An arginine projects from a helix of the target, small ribosomal subunit protein uS9, where a strongly basic surface meets a patch of nonpolar side chains. The starting design, a helical minibinder of 78 residues, lies across both, with its first helix along the basic side and its second against the nonpolar patch.

Target sequence: MPDKTPYVAAIGRRKTAVARVRLMKAKEASVTVNGMPAKDYFHTDERTLISEESLKAAELDGIYAVTAKVAGGGIAAQADAVRMGIARAATMVNPNTRGTLKSAGFLKRDPRAKERKKPGLVKARKRKQWSKR

Starting binder: QDQRANMLEDMKEQVEDFLALREHRGLSPDELKEAAKRYARSQLRQYYELQGDGDPAAFVEGIAQDLDAYIDRVVARQ

Structure prediction before any mutation:
């Protein structure tokens, strides 16, 4: 069984990438992605910094540890997904950070995530084209 | 009261992203609704435990009822 330390969980998404993020207070701050340090997972400094931007913006770096499980999409999208997941969790930890995180764009959802395509509607094609009238 | 409205908005977005997860493919509408409602209550409980507002049952259940109605509508659109 994992440690019983309290944590806040949130989901971040970018394109087809999904990040399941857990944020918890820790003596030593860390960001772990899929079981390894964020630097080792993302490889480049740029992606690593992107994945950790929300933690720094919320001023939680140094006093919180993050674990993220990421799947789907490309590695750059996964870094964006982690950033969003951390931003959501940080807003729950300290609601005062919501304004900062939203202004930075870290809480912004992919427009496609607000609407789902209906199965089968594409085949019906009614009202898609005026040229078939 | 801005904080409550912001929380509700944020929770609706999180619930939509939860419902969109691939692991939920193949679930019936009733199963989707129940999973999403459990998810929402878990998230609200985490918020309460960290904020310590002193009105836990009323806070969680009040927002959860609005989310339950929202979840029912979102799943019905599927």
């Amino acid at each position: 069984m994992p440690d019983k330390t309290p944590y806040v969980a949130a989901i971040g998404r970018r394109k087809t990438a999904v990040a399941r993020v857990r944020l918890m207070k820790a003596k030593e701050a860390s960001v772990t992605v899929n079981g390894m340090p964020a630097k080792d997972y993302f490889h480049t400094d740029e992606r690593t910094l992107i994945s950790e931007e929300s933690l720094k913006a919320a001023e939680l770096d140094g006093i919180y540890a993050v674990t993220a499980k990421v799947a789907g999409g490309g590695i750059a999208a996964q870094a964006d997904a982690v950033r969003m997941g951390i931003a959501r969790a940080a807003t729950m930890v300290n609601p005062n950070t919501r304004g900062t995180l939203k202004s930075a764009g870290f809480l912004k959802r992919d427009p496609r995530a607000k609407e789902r395509k209906k199965p089968g509607l594409v085949k019906a094609r009614k009202r898609k084209q005026w040229s078939k009238r | 009261q801005d904080q409550r409205a912001n929380m509700l908005e944020d929770m609706k977005e999180q619930v939509e992203d939860f419902l969109a997860l691939r692991e939920h493919r193949g679930l019936s509408p009733d199963e989707l609704k129940e999973a999403a409602k459990r998810y929402a209550r878990s998230q609200l409980r985490q918020y309460y435990e960290l904020q310590g507002d002193g009105d836990p049952a009323a806070f969680v259940e009040g927002i959860a009822q609005d989310l339950d109605a929202y979840i029912d509508r979102v799943v019905a659109r599927q």

All structures and outcomes here are computed, so each verdict reflects a predicted interface rather than an experiment. Every mutation is in the binder, and each step is compared with the parent, the best design up to that point.

## Step 1: Position 13

The mutation p.Glu13Tyr replaces a first-helix glutamate that rests against target Arg109. Predicted binding after this change is much weaker. The variant cannot be placed reliably on the target, so there are no new contacts to read. An acid plausibly suits this basic surface better than a bulky, neutral ring.

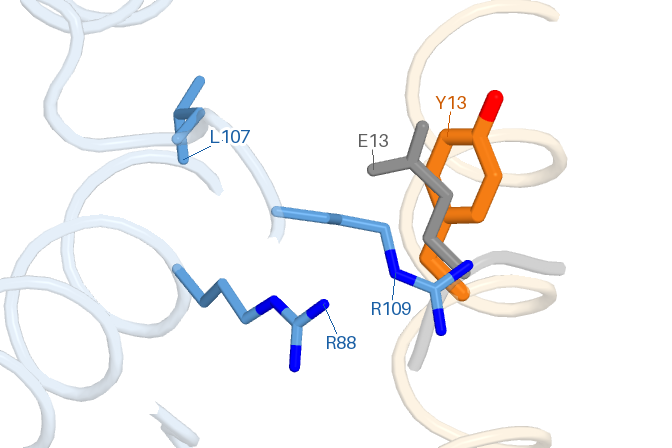
The p.Glu13Tyr site, with the old side chain in gray, the new one in orange, and target Arg88, Leu107 and Arg109 in blue. These views use one predicted model apiece and draw its polar contacts as dashes; the text follows the consensus of the predictions, so the two can differ.

## Step 2: Positions 29 and 50

On the second helix, p.Pro29Asp changes a residue with no persistent target contact, and p.Leu50Phe changes one lying against target Val8 and Val93. Under this pair, predicted affinity goes up, and both are carried forward. Phe50 keeps the valines and also reaches target Pro6, Tyr7 and Tyr64, while Asp29 finds no partner. The ring probably fills the nonpolar patch better, though neither mutation is tested alone.

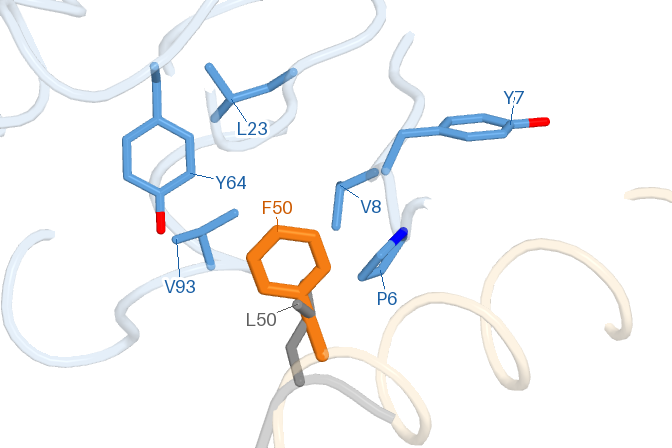
The p.Leu50Phe site with target Pro6, Tyr7, Val8, Tyr64 and Val93.

## Step 3: Positions 14, 23 and 47

Here p.Gln14Leu, p.Glu23Gln and p.Tyr47Arg come together. In the parent, Gln14 touches target Arg88, Glu23 pairs with target Arg20, and Tyr47 leans on target Met92. In modelled binding, the advantage goes to the parent by a wide margin. No dependable complex emerges. Removing an acid and adding an arginine may both be costly against so basic a target.

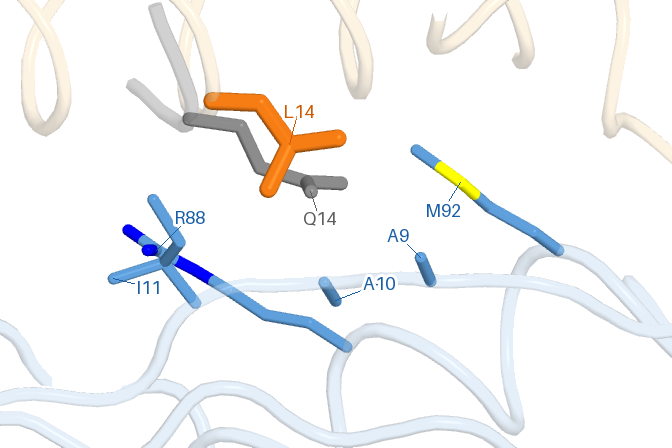
The p.Gln14Leu site with target Ala10, Ile11, Arg88 and Met92.

## Step 4: Positions 17 and 78

The mutation p.Asp17Trp replaces an aspartate salt-bridged to target Arg13, Arg88 and Arg109, while p.Gln78Lys alters a terminal residue that grazes target Arg116. Carrying both, the binder is predicted to bind far worse than the parent. Its placement becomes uncertain. The likelier cause is loss of the carboxylate among those arginines, although the lysine's effect cannot be separated.

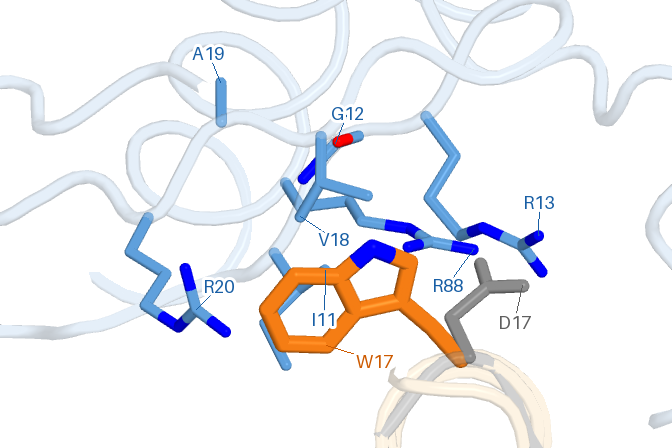
The p.Asp17Trp site, superimposed on the parent's pose, with target Ile11, Arg13, Arg20 and Arg88.

## Step 5: Position 20

With p.Ala20Trp, a large ring replaces a first-helix methyl group that just brushes target Arg13. Computed binding afterwards is about the same, and the parent stays. Trp20 reaches target Lys117 and Pro119, but binder Leu21 loses target Ile11, so gain and loss may cancel.

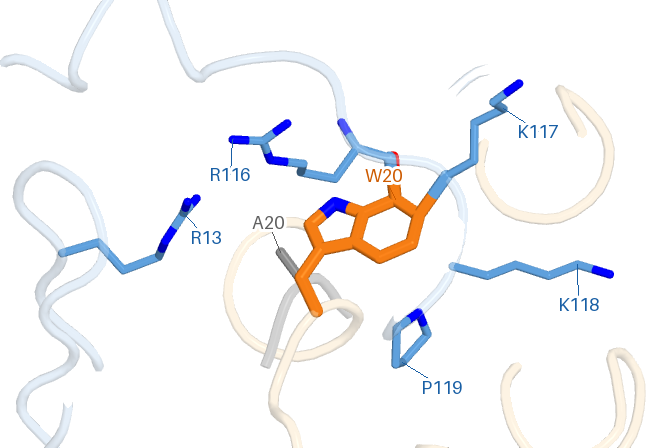
The p.Ala20Trp site with target Arg13, Lys117 and Pro119.

## Step 6: Position 32

The mutation p.Leu32Phe enlarges a second-helix residue that has no regular partner on the target. Predicted affinity holds roughly steady, and the mutation is not kept. Phe32 makes no lasting contact either, which presumably explains why the swap matters so little.

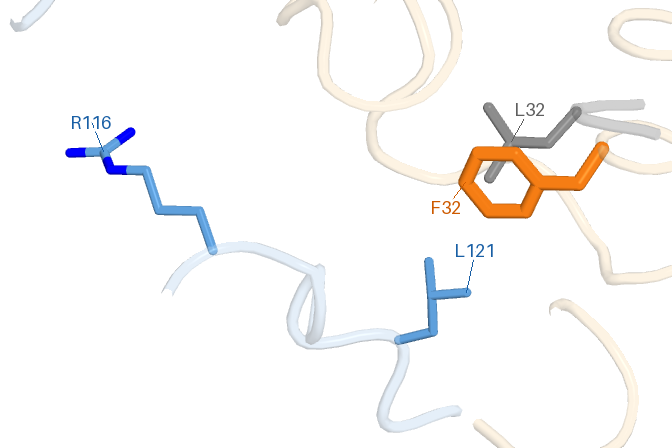
The p.Leu32Phe site with target Arg116 and Leu121.

## Step 7: Positions 17, 20 and 50

This step combines p.Asp17Trp, p.Ala20Tyr and p.Phe50Ile. The binder's Asp17 sits in the target's arginine cluster, its Ala20 skims target Arg13, and its Phe50 covers the nonpolar patch. The binding prediction heavily favors the parent. As in step 4, a variant with Trp17 has no trustworthy placement, which points toward the aspartate without isolating it.

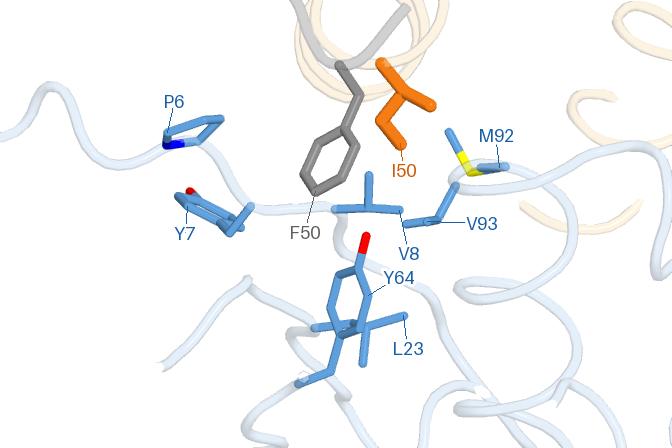
The p.Phe50Ile site, superimposed on the parent's pose, with target Pro6, Tyr7, Val8, Tyr64 and Val93.

## Step 8: Position 46

The mutation p.Gln46Arg replaces a second-helix glutamine that hydrogen-bonds to the backbone of target Ala9. Carrying it, the binder is expected to bind better, and it becomes the parent. Arg46 lies against target Tyr7 and hydrogen-bonds to it. Elsewhere, binder Glu13 gains a salt bridge to target Arg88, and binder Leu21 leaves target Ile11. Arginine's length and flat, hydrogen-donating tip probably suit the tyrosine, so a positive charge can be useful even on a basic target.

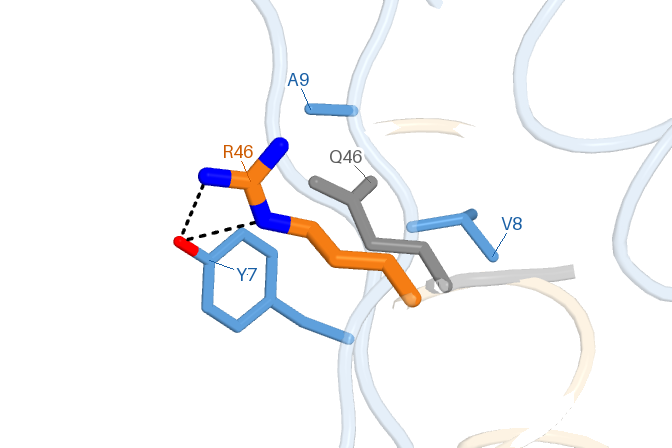
The p.Gln46Arg site with target Tyr7, Val8 and Ala9.

## Step 9: Positions 6 and 46

Here p.Asn6Phe accompanies the reversion p.Arg46Gln. The parent's Asn6 touches and hydrogen-bonds to target Arg98, as its Arg46 does with target Tyr7. Modelled binding after these mutations is much weaker. Phe6 still touches Arg98 but offers no hydrogen bond, and Gln46 returns to target Val8 and Ala9. The binder shifts, and its Glu9 and Asp10 lose their salt bridges to Arg98. Disrupting that polar network probably adds to the cost of undoing step 8.

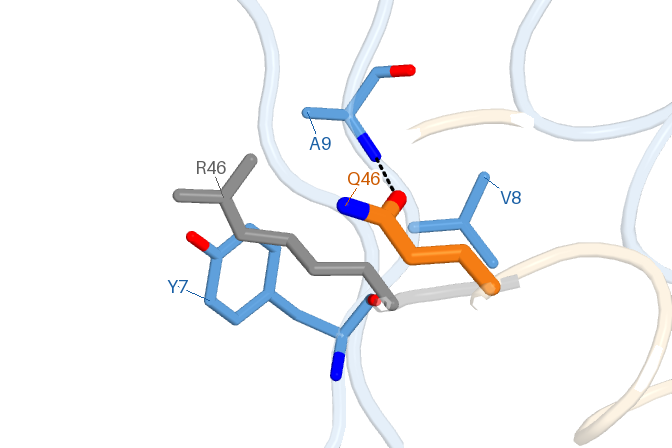
The p.Arg46Gln site with target Tyr7, Val8 and Ala9.

## Step 10: Positions 6, 14 and 20

The first helix takes p.Asn6Val, p.Gln14Asn and p.Ala20Leu. Beforehand, Asn6 hydrogen-bonds to target Arg98, Gln14 lies against target Ala10 and Arg88, and Ala20 grazes target Arg13. Under these mutations, computed affinity goes down. Val6 meets Arg98 without a hydrogen bond, Asn14 makes only glancing contacts, and Leu20 settles against target Arg13 and Arg116. The binder moves, and its Glu9 and Glu13 lose salt bridges to target Arg98 and Arg88, respectively. The added packing apparently cannot repay the polar losses.

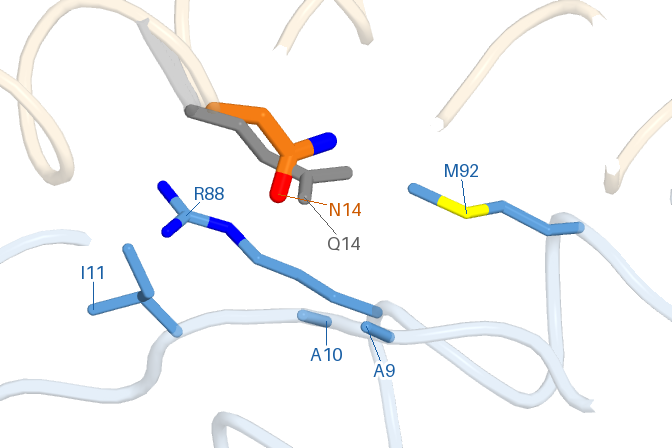
The p.Gln14Asn site with target Ala10, Ile11, Arg88 and Met92.

## Step 11: Positions 3, 20 and 46

The mutations p.Gln3Glu and p.Ala20Pro alter residues that lightly touch target Pro95 and Arg13, respectively, while p.Arg46Gln replaces the partner of target Tyr7. In predicted binding, the advantage is the parent's. Glu3 and Pro20 remain marginal, and Gln46 touches target Tyr7 and Val8 but hydrogen-bonds to the target's Ala9 backbone. The binder shifts, parting its Glu13 from target Arg88. The reversion is a plausible cause, and proline may also strain the helix.

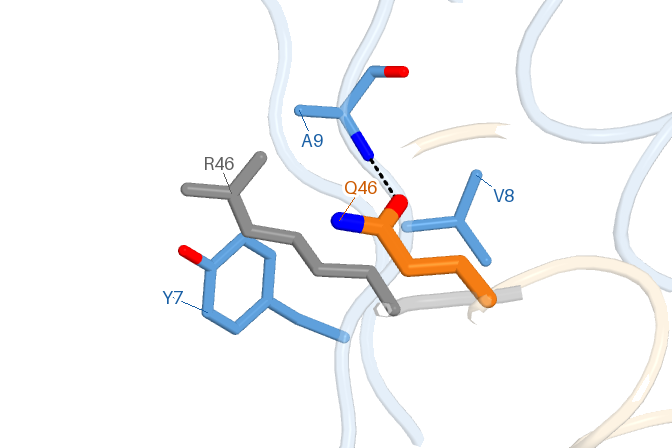
The p.Arg46Gln site in this variant, with target Tyr7, Val8 and Ala9.

## Step 12: Positions 3, 43 and 51

This step brings p.Gln3Arg, p.Gln43Asn and p.Gln51Met. The parent's Gln3 brushes target Pro95, while its Gln43 and Gln51 hydrogen-bond to the backbone at target Ala9 and Met92, respectively. With these mutations, the binder is predicted to bind better than the parent, and all three are kept. Arg3 now rests on Pro95, whereas Asn43 and Met51 make only faint contact. The binder resettles, and its Gln14 gains a hydrogen bond to the backbone of target Ile11. That new seating may outweigh the lost bonds, but no single mutation can be credited.

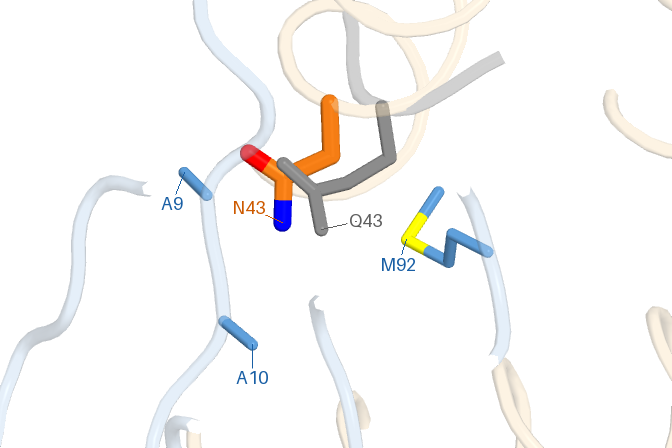
The p.Gln43Asn site with target Ala9, Ala10 and Met92.

## Step 13: Positions 6, 13 and 24

Here p.Asn6His changes the hydrogen-bond partner of target Arg98, p.Glu13Val the acid beside target Arg109, and p.His24Tyr a loop residue with no stable contact. Expected binding afterwards is much weaker. His6 moves to target Pro95, which binder Arg3 no longer covers. Val13 still meets Arg109, and Tyr24 stays unengaged. Despite some new contacts elsewhere, losing the hydrogen bond and the negative charge probably dominates.

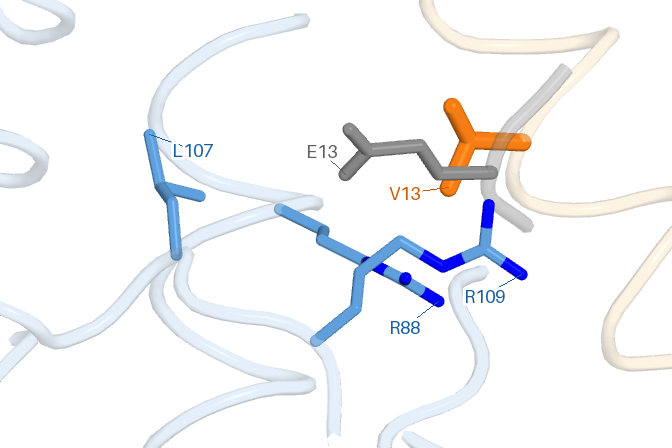
The p.Glu13Val site with target Arg88, Leu107 and Arg109.

## Step 14: Positions 14 and 25

The mutation p.Gln14Leu comes with p.Arg25Glu. Binder Gln14 touches target Ala10 and Arg88 and bonds to the target's Ile11 backbone, while binder Arg25 has no consistent partner. Under this pair, modelled affinity falls sharply. Leu14 nestles among target Ala10, Ile11, Arg88 and Met92, but its side chain cannot hydrogen-bond. Glu25 finds no partner, and the shifted binder loses the salt bridge from its Glu23 to target Arg20. The glutamine may help set the binder's position, though the charge reversal could also contribute.

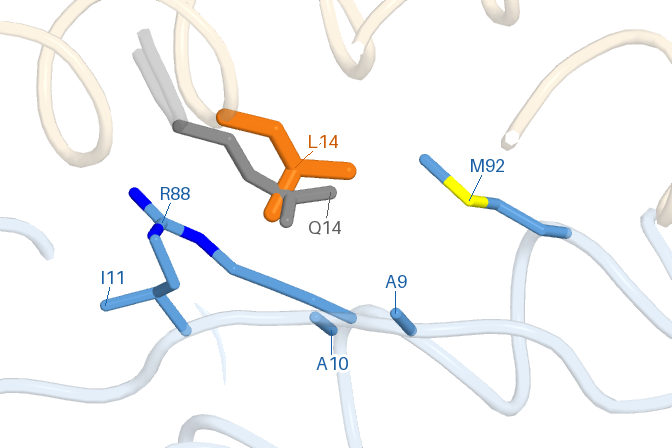
The p.Gln14Leu site with target Ala9, Ala10, Ile11, Arg88 and Met92.

## Step 15: Position 27

With p.Leu27Trp, a loop residue that makes no sustained target contact grows larger. The computed binding comparison favors the parent. Trp27 makes no sustained contact either, so the contacts do not explain this result.

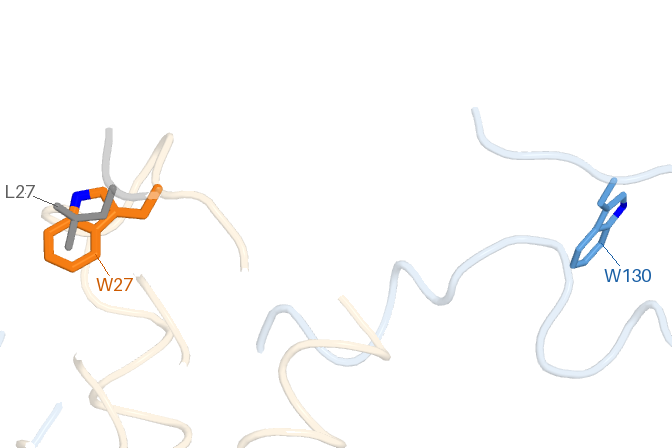
The p.Leu27Trp site with target Trp130.

## Step 16: Positions 11, 14 and 27

This step joins p.Met11Ile, p.Gln14Ala and p.Leu27Phe. In the parent, Met11 grazes target Met92, Gln14 bonds to the backbone of target Ile11, and Leu27 lacks a regular partner. Carrying these mutations, the binder is predicted to bind far worse. It has no reliable docked position. Loss of the glutamine is a reasonable suspect, since every variant replacing it fares worse, though always alongside other mutations.

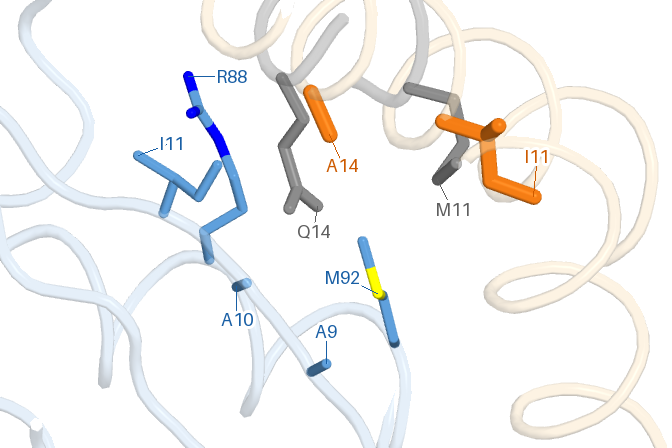
The p.Gln14Ala and p.Met11Ile sites with target Ala10, Ile11, Arg88 and Met92.

## The resulting design

The best design is the one from step 12, carrying p.Gln3Arg, p.Pro29Asp, p.Gln43Asn, p.Gln46Arg, p.Leu50Phe and p.Gln51Met. Its interface is modelled with confidence, and its predicted binding is far better than the starting design's.

Final binder: QDRRANMLEDMKEQVEDFLALREHRGLSDDELKEAAKRYARSNLRRYYEFMGDGDPAAFVEGIAQDLDAYIDRVVARQ

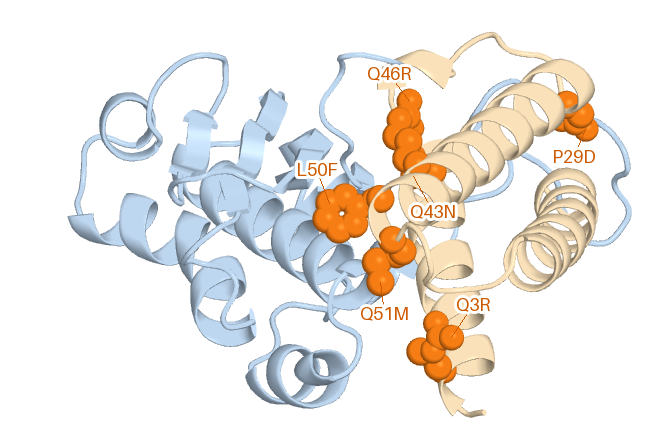
The final complex, with the target in pale blue, the binder in pale orange, and side chains that differ from the start as orange spheres.

## What this target wants

The predictions favor an acidic, polar face on the binder's first helix. Its Asp17 pairs with target Arg13, Arg88 and Arg109, its Glu13 and Glu16 meet target Arg109, and its Glu9 and Asp10 bridge to target Arg98. In the following loop, Glu23 pairs with target Arg20. Amides appear to fix the seating, with binder Asn6 bonding to target Arg98 and binder Gln14 to the target's Ile11 backbone, although that evidence comes from combined mutations.

On the second helix, the predictions favor an aromatic ring at position 50 for the patch around target Val8, Tyr64 and Val93, and arginine at 46 for target Tyr7. Binder Tyr47 and Arg3 add packing against target Met92 and Pro95, respectively.

They argue against trading the acids at binder positions 13 and 17 for nonpolar or aromatic groups, and against replacing the amides at 6 and 14. Extra bulk at binder positions 20 or 32 brings no predicted gain, and tryptophan at 27 is best avoided.